The target is a DUF4352 domain-containing protein from a Vulcanimicrobiota bacterium.

Target sequence: MRLPSWLAAFGLGFAFFGMSPSPGAAWTEAGAAPKATAEGGSHQLNALQGCMNQWLFNGVWRVKVLKVESITKEFVNYPGYGVTIQVRNGSKKTTSMPYTGVADGGTLVLDDGNTLELDTEPMIAWHPYFYKDLPPSAGFTFTLDYYLPNKPDSVPKPQKWLLEVDPKKEGTTAPRYTTAEPSVRVDLRCDKGA

Starting antibody Fv, numbered sequentially along each chain: VH: EVQLQQSGAELARPGASVKLSCKASGYTFTDYYMQWVKQRPGQGLEWIGAIWAEADFTRYIQNFKGKATLTADKSSSTAYMQLSSLASEDSAVYYCARGIARHGISAMAYWGQGTSVTVSS VL: DIVMTQSPASLSMAIGEKVTIRCITSTDVKNYLNWYQQKPGEPPKLLISEKNNRLPGVPSRFSSSGYGTDFVFTIENMLSEDVADYYCLQTYSLPSTFGGGTKLEIK

Here is the predicted structure of the unmutated complex.
Amino acid sequence: MRLPSWLAAFGLGFAFFGMSPSPGAAWTEAGAAPKATAEGGSHQLNALQGCMNQWLFNGVWRVKVLKVESITKEFVNYPGYGVTIQVRNGSKKTTSMPYTGVADGGTLVLDDGNTLELDTEPMIAWHPYFYKDLPPSAGFTFTLDYYLPNKPDSVPKPQKWLLEVDPKKEGTTAPRYTTAEPSVRVDLRCDKGA
Amino acid sequence: EVQLQQSGAELARPGASVKLSCKASGYTFTDYYMQWVKQRPGQGLEWIGAIWAEADFTRYIQNFKGKATLTADKSSSTAYMQLSSLASEDSAVYYCARGIARHGISAMAYWGQGTSVTVSS
Amino acid sequence: DIVMTQSPASLSMAIGEKVTIRCITSTDVKNYLNWYQQKPGEPPKLLISEKNNRLPGVPSRFSSSGYGTDFVFTIENMLSEDVADYYCLQTYSLPSTFGGGTKLEIK
Repeated sequence: MRLPSWLAAFGLGFAFFGMSPSPGAAWTEAGAAPKATAEGGSHQLNALQGCMNQWLFNGVWRVKVLKVESITKEFVNYPGYGVTIQVRNGSKKTTSMPYTGVADGGTLVLDDGNTLELDTEPMIAWHPYFYKDLPPSAGFTFTLDYYLPNKPDSVPKPQKWLLEVDPKKEGTTAPRYTTAEPSVRVDLRCDKGA
Repeated sequence: EVQLQQSGAELARPGASVKLSCKASGYTFTDYYMQWVKQRPGQGLEWIGAIWAEADFTRYIQNFKGKATLTADKSSSTAYMQLSSLASEDSAVYYCARGIARHGISAMAYWGQGTSVTVSS
Repeated sequence: DIVMTQSPASLSMAIGEKVTIRCITSTDVKNYLNWYQQKPGEPPKLLISEKNNRLPGVPSRFSSSGYGTDFVFTIENMLSEDVADYYCLQTYSLPSTFGGGTKLEIK
């Protein structure tokens, strides 16, 4: 029996068409194929890939990016981006994100190649969600606020959102991920919802 | 047009409790922490704690754990602070304040007018 | 908790003189150091936030410098309206903590 119904909508069509899936695309949610870039890149190039408004499932976590919005820190005018995510526990056990090796706060990649990490202030707001013990199928929605450290005349645009997962990180309960590289990479310039 | 309207002055006896209110308007209440600050007469500012109503999340400085209890009512955009077991050192002006950044503790740019609490025997 | 050491505790200055107030933090707060002015009977007013950003309406004679653990607040050319109490605040780590304050008076 295949995985839950939203995975079944994709998985049913791929392996049994007589159609060789483009090797990396067919059984990953993203249709992303890390094989095309396997030798050329960073650790994230082998990650589970997808678009905005697409559920990505690594065997433990279902993650979707719903929205990216421009933000400004009031009065001091540092520009930034609010990235709204949905997270659900797709495993059979109650667990939390850090307990399964998920890195804190994610990473926002801008189109100039620079990255933003969650500053200490927004991280405090994030921690009640990050550390929450979620029963199977439970989840949450949260907006991660990433601020630039400067005020450039031309603000770089969001390109990708990255969620690093290290299942071998100390203190992790080694959950059953469906890929050797369970990290998530969302292209913020494409949208599979609507 | 952000406004924080605090409740009126309180006079209490030692050992009693009081509950202070801070009604917010002009912004989305659940997007921001409400922070609370104490100032005794002729003394400096003390950060008490903060509440984020969306997550029902609170944080206190150690000296106020057990003394102050922060709550919020999302439907009325009102934050509350209850002070328990009042003593003379609790006589102060108490401020509520909102920071410059949503979804985080940040510099307090908007302040209520303050509520005076007087504890007398 | 991050301990904030603000100095001096009081300061008397003549009009036109330069005011200097220092804030030392017990651990690194990066650029999350803020400066407040408070006049009697009023709530505190945020003057400068995060790295030397003056808020709207704050005169250019007010400035701040520093990063990490050592911060300096400066008023160039003191005016009579600058008589107030001044506080630093770190917003890097919970709980947020204030400096002890500086009472600024006219000589």

All structures and binding outcomes here come from computational prediction, and none was measured.

The first candidate carried light-chain Y92G, which our calculations indicated favored complex formation. Tyr92, in CDR-L3, had only grazed target Thr120, and glycine did the same. The gains came elsewhere: heavy-chain Ser106 settled against target Glu121, and light-chain Lys30 formed a salt bridge with target Asp119. Removing a bulky ring may have let neighboring loops fit more closely. This became the working design.

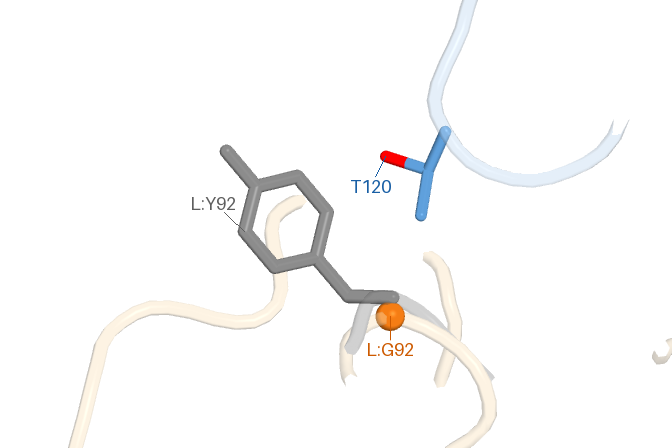
Light-chain Y92G beside target Thr120, with the old side chain in gray, the new one in orange and the target in blue. Only one of the repeated predictions is pictured each time, with dashes for its possible hydrogen bonds; the discussion ignores those that don't recur across predictions.

Judged against the working design, light-chain Y32N with N53W brought much weaker predicted binding. Tyr32 in CDR-L1 had hydrogen-bonded to target Asp119 and lain along Asp119 to Glu121, while Asn53 in CDR-L2 had touched target Val76 and hydrogen-bonded to Tyr78 and Lys151. The variant could not be placed reliably, so its contacts are unknown, and the pair was dropped.

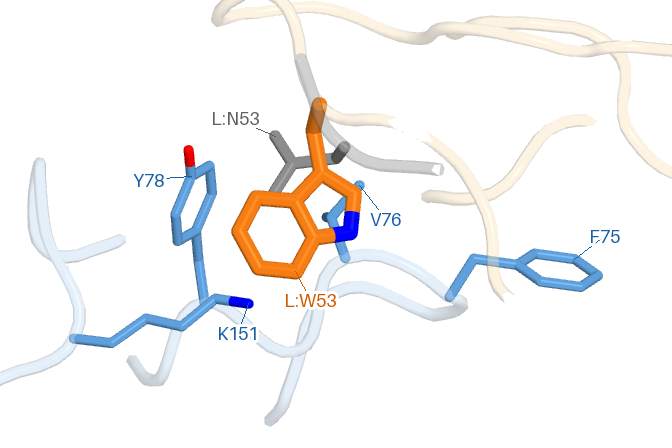
Light-chain N53W with target Phe75, Val76, Tyr78 and Lys151.

The heavy-chain W52Y variant looked like a better binder in the predictions. Tryptophan in CDR-H2 had rested on target Phe142, whereas tyrosine merely brushed target Tyr129. The pose shifted and several contacts disappeared, including a backbone hydrogen bond from heavy-chain Ile100 to target Glu74. The contacts do not explain the gain, but Tyr52 was carried forward.

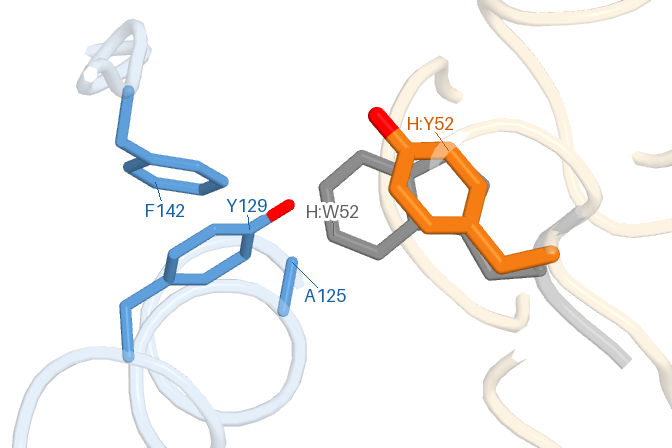
Heavy-chain W52Y with target Ala125, Tyr129 and Phe142.

Against the target, the heavy-chain Y110E form was predicted to perform worse than the working design. Tyr110 in CDR-H3 had hydrogen-bonded to target Glu74 and nestled against both Glu74 and Phe75. Glutamate kept only a faint touch on Phe75, and the pose moved. Trading an aromatic ring for a negative charge near an acidic residue was probably a poor match, and tyrosine stayed.

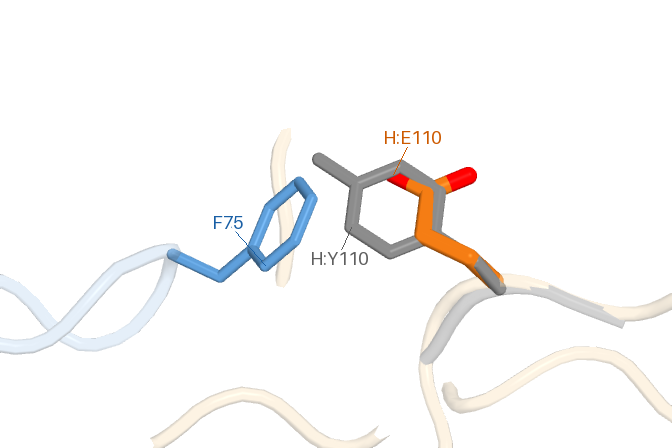
Heavy-chain Y110E near target Phe75, with the old binder laid onto the new pose.

A candidate combining heavy-chain I100F and light-chain R54G engaged the target far less strongly, by our calculations. Ile100 in CDR-H3 had sat against target Lys73, Phe75 and Val76, and phenylalanine exchanged Val76 for Glu74. Gly54 gave up arginine's marginal contact with Phe75. As the pose shifted, light-chain Tyr32 lost its hold on target Asp119. The larger ring may have displaced the binder, though the glycine could also have contributed. Neither was kept.

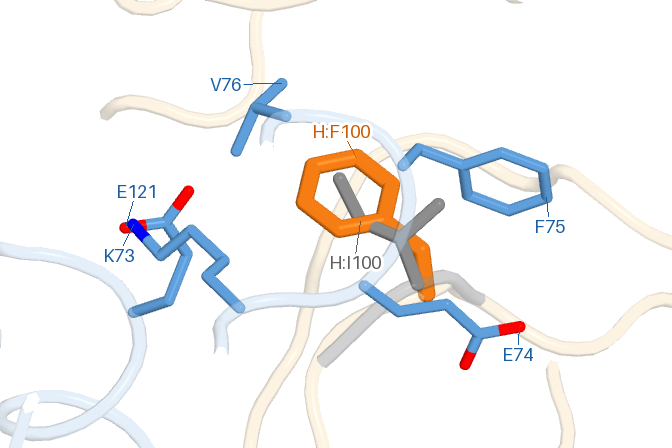
Heavy-chain I100F with target Lys73, Glu74, Phe75, Val76 and Glu121.

With heavy-chain I100F and light-chain N53D, P56I and S93Q, the modelled association seemed to deteriorate sharply. Phe100 again missed target Val76. Asp53 kept a hydrogen bond to target Tyr78 but lost the one to Lys151, Ile56 extended proline's contact with target Phe75 to Val76 and Asn77, and position 93 stayed out of contact. The pose moved, and heavy-chain Phe57 left target Pro128. The set was discarded. Two setbacks sharing Phe100 cast suspicion on it, although it was never tested alone.

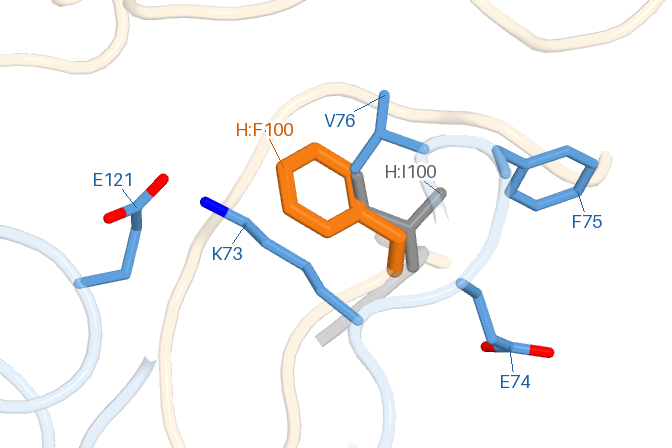
Heavy-chain I100F among target Lys73, Glu74, Phe75, Val76 and Glu121.

Our calculations indicated that light-chain S93R was roughly neutral toward complex formation. Neither serine nor arginine at this CDR-L3 position made lasting contact with the target, so the added charge apparently had no partner. Serine remained.

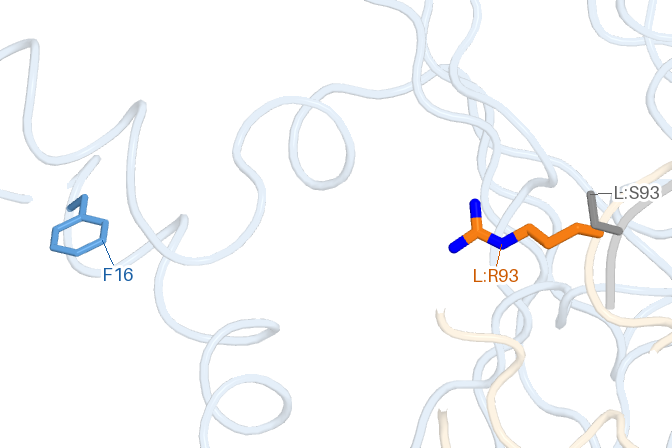
Light-chain S93R with target Phe16.

Judged against the working design, heavy-chain A53P with G104T conferred improved predicted binding. Position 53 in CDR-H2 touched the target neither before nor after. In CDR-H3, Gly104 had only skimmed target Ala125, but threonine hydrogen-bonded to the backbone of target Met123 and leaned on Ile124. The pose adjusted, bringing heavy-chain Tyr33 and Tyr52 onto Ala125 and ending a like-charge encounter between light-chain Glu50 and target Glu121. Threonine's hydroxyl and methyl seem well suited to this loop, though proline may have helped by stiffening CDR-H2. Both entered the working design.

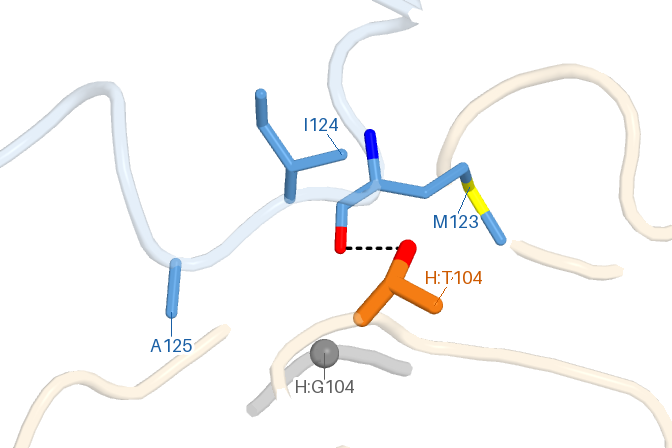
Heavy-chain G104T with target Met123, Ile124 and Ala125.

The light-chain S96L variant looked like neither a better nor a worse binder in the models. Leucine in CDR-L3 made a firmer contact with target Met123 than serine had, and heavy-chain Arg59 gained a hydrogen bond to the backbone of target Pro122. These additions brought no clear benefit, and the working design was unchanged.

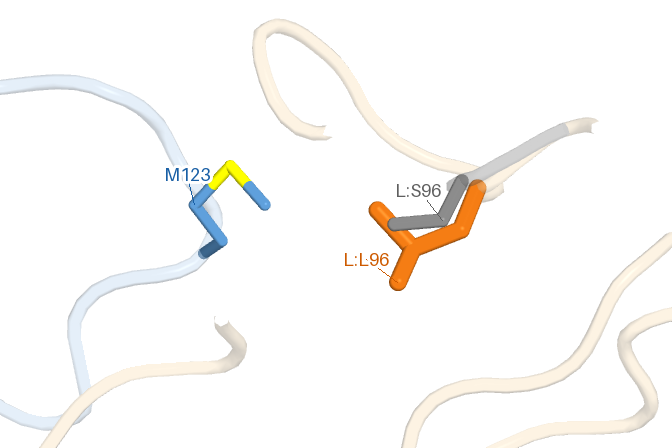
Light-chain S96L beside target Met123.

The light-chain L33M form was predicted to perform on a par with the working design. This CDR-L1 position had no persistent target contact with either hydrophobic side chain, which probably explains the indifference. Leucine was retained.

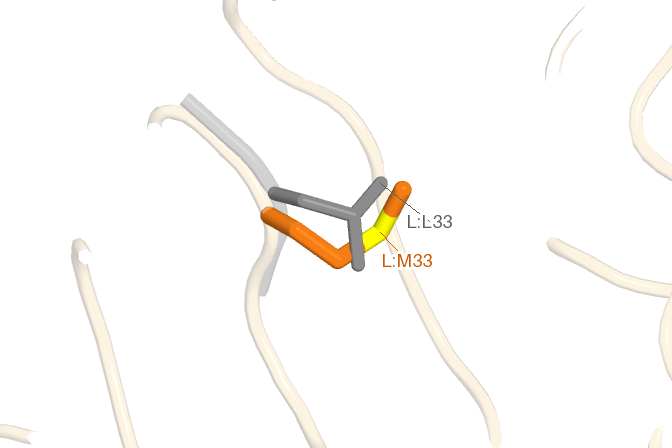
Light-chain L33M, with no target residue close enough to be drawn.

The heavy-chain I105S variant engaged the target about as strongly as the working design did in the calculations. Ile105 in CDR-H3 had pressed against target Met123 and shared a backbone hydrogen bond with it. Serine preserved that bond and added another to the Met123 backbone, while heavy-chain Tyr33 and Ala50 moved against the methionine. These gains may have offset the lost isoleucine contact. The substitution was not adopted.

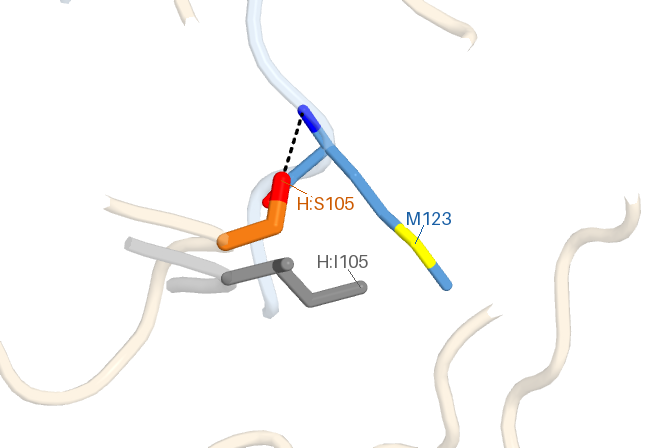
Heavy-chain I105S beside target Met123.

With heavy-chain I100T and A101V plus light-chain Y32K and S96L, the predicted association seemed to improve. Thr100 kept only target Phe75 among isoleucine's partners, and Val101 stayed on target Lys73. Lys32 replaced tyrosine's hydrogen bond to target Asp119 with a salt bridge to Glu121, while Leu96 only brushed target Met123. Heavy-chain Ala55 gained contact with target Tyr129 and Thr104 with Met123, although light-chain Glu50 lost its salt bridge to Lys73. A positive charge facing the acidic loop is a plausible contributor, but the credit cannot be divided. All four were carried forward.

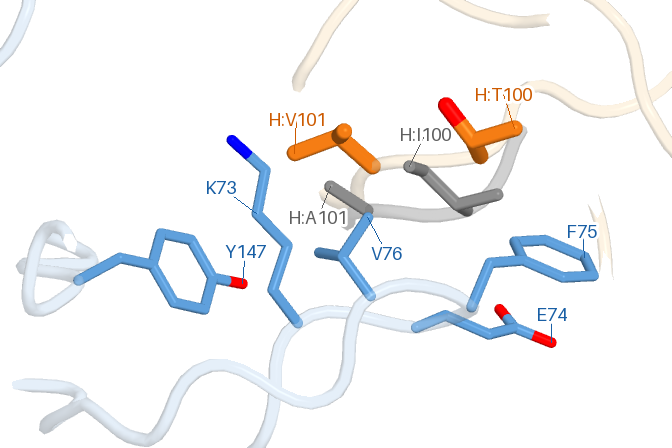
Heavy-chain I100T and A101V with target Lys73, Glu74, Phe75, Val76 and Tyr147.

Our calculations indicated that heavy-chain F57K and I105A, together with light-chain L94Y and L96M, disfavored complex formation. Phe57 in CDR-H2 had covered Pro128 and Tyr129 on a target helix, but lysine reached only Pro128. Ala105 still touched target Met123 but lost the backbone hydrogen bond, Tyr94 kept Met123 but lost target Pro122, and Met96 fell out of contact. New contacts from heavy-chain Tyr33 and Trp47 to Met123 apparently could not compensate, and the set was left behind.

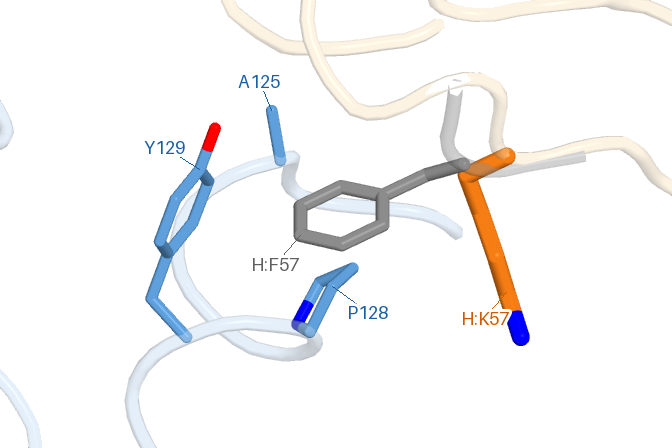
Heavy-chain F57K with target Ala125, Pro128 and Tyr129.

Judged against the working design, heavy-chain Y52F with T104G greatly diminished predicted binding. Phe52 lost tyrosine's contact with target Ala125, and Gly104 lost threonine's with Met123. In the shifted pose, heavy-chain Tyr33 also left Ala125, and heavy-chain His103 lost its backbone hydrogen bond to it. The pair seems to have loosened the grip around the target helix, and neither was kept.

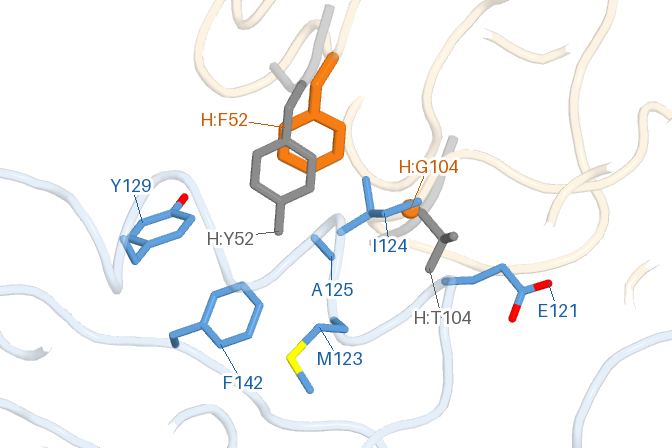
Heavy-chain T104G and Y52F with target Glu121, Met123, Ile124, Ala125, Tyr129 and Phe142.

The heavy-chain Y33R and T104D variant looked like a much worse binder in the predictions. Tyr33 in CDR-H1 had rested on target Ala125, which arginine scarcely reached. Asp104 hydrogen-bonded to the Ala125 backbone but gave up target Met123. Heavy-chain Ala55 and Phe57 both left target Tyr129, and light-chain Lys32 came near the like-charged target Lys73. Charged side chains probably suited this largely nonpolar patch poorly, and both were dropped.

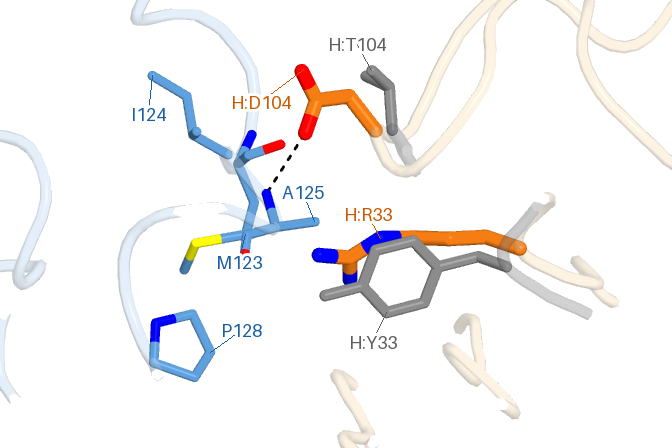
Heavy-chain T104D and Y33R with target Met123, Ile124, Ala125 and Pro128.

The form carrying heavy-chain Y110G and light-chain L96R was predicted to perform far worse than the working design. Glycine, like glutamate before it, lost target Glu74 and only grazed Phe75. Arg96 traded a faint contact with target Met123 for equally faint ones with Glu121 and Ile124. The pose shifted, pulling heavy-chain Tyr33 and Tyr52 off target Ala125. The result fits an anchoring role for Tyr110, though arginine may have added to the loss. The working design stood.

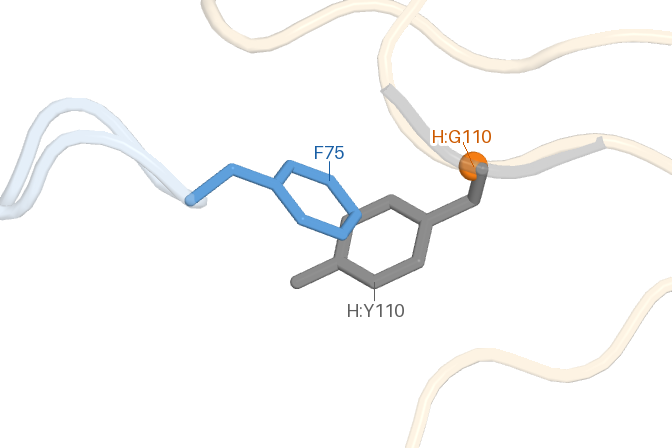
Heavy-chain Y110G near target Phe75, with the old binder laid onto the new pose.

A candidate with heavy-chain R102W, H103I and T104I and light-chain T91Y engaged the target far less strongly in the calculations. Arg102 had formed salt bridges with target Glu69 and Asp145. His103 had hydrogen-bonded to target Asp145 and the backbones of Ala125 and Thr143, while lying against Phe142. Thr104 had contacted target Met123, and Thr91 had only skimmed it. No dependable pose emerged, so the new contacts are unknown, but hydrophobic side chains could not have reproduced that polar network. The set was discarded.

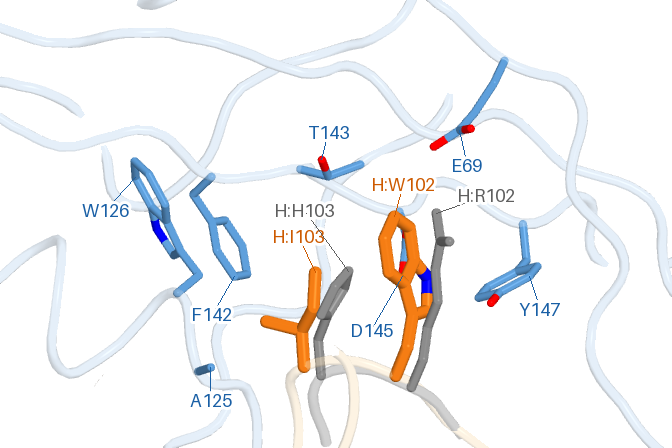
Heavy-chain R102W and H103I with target Glu69, Ala125, Trp126, Phe142, Thr143, Asp145 and Tyr147, with the variant laid onto the earlier design's pose.

The best design overall was the twelfth candidate, carrying heavy-chain W52Y, A53P, I100T, A101V and G104T and light-chain Y32K, Y92G and S96L. Its predicted binding was far better than that of the starting antibody, and its interface was modelled with confidence.

Final sequence: VH: EVQLQQSGAELARPGASVKLSCKASGYTFTDYYMQWVKQRPGQGLEWIGAIYPEADFTRYIQNFKGKATLTADKSSSTAYMQLSSLASEDSAVYYCARGTVRHTISAMAYWGQGTSVTVSS VL: DIVMTQSPASLSMAIGEKVTIRCITSTDVKNKLNWYQQKPGEPPKLLISEKNNRLPGVPSRFSSSGYGTDFVFTIENMLSEDVADYYCLQTGSLPLTFGGGTKLEIK

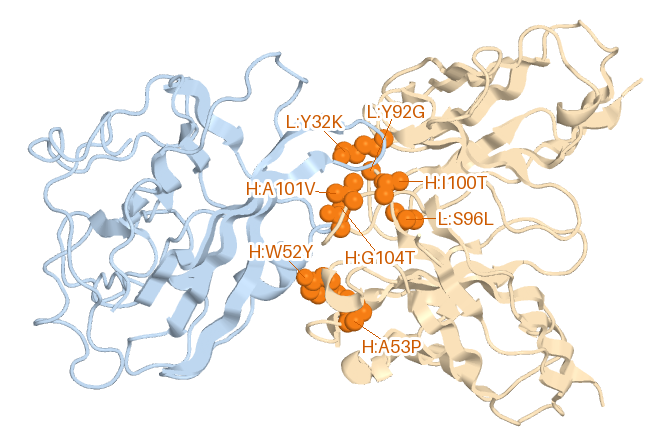
The final complex, with the target in pale blue, the binder in pale orange and side chains that differ from the start as orange spheres.

For this target, the predictions favor a CDR-H3 that answers acidic residues with charge and hydrogen bonds: heavy-chain Arg102 and His103 at target Glu69 and Asp145, and heavy-chain Arg98 and Tyr110 at target Glu74. Tyr110 has the most direct support, since replacing it alone weakened predicted binding. It also covers target Phe75, alongside heavy-chain Thr100 and Ala109 and light-chain Leu55 and Pro56.

Along the target helix, the models favor aromatic rings, with heavy-chain Tyr33 and Tyr52 at Ala125 and heavy-chain Phe57 at Pro128 and Tyr129. Around target Met123, they favor threonine at heavy-chain 104 and a preserved backbone hydrogen bond from 105, where isoleucine and serine both served. Glycine was preferred to tyrosine at light-chain 92, and lysine at light-chain 32 appears to suit target Glu121.

The predictions argue against removing the ring at heavy-chain 110. More tentatively, because these substitutions came in groups, they also argue against phenylalanine at heavy-chain 100, charges at heavy-chain 33, 57 or 104, and hydrophobic replacements for heavy-chain Arg102 and His103.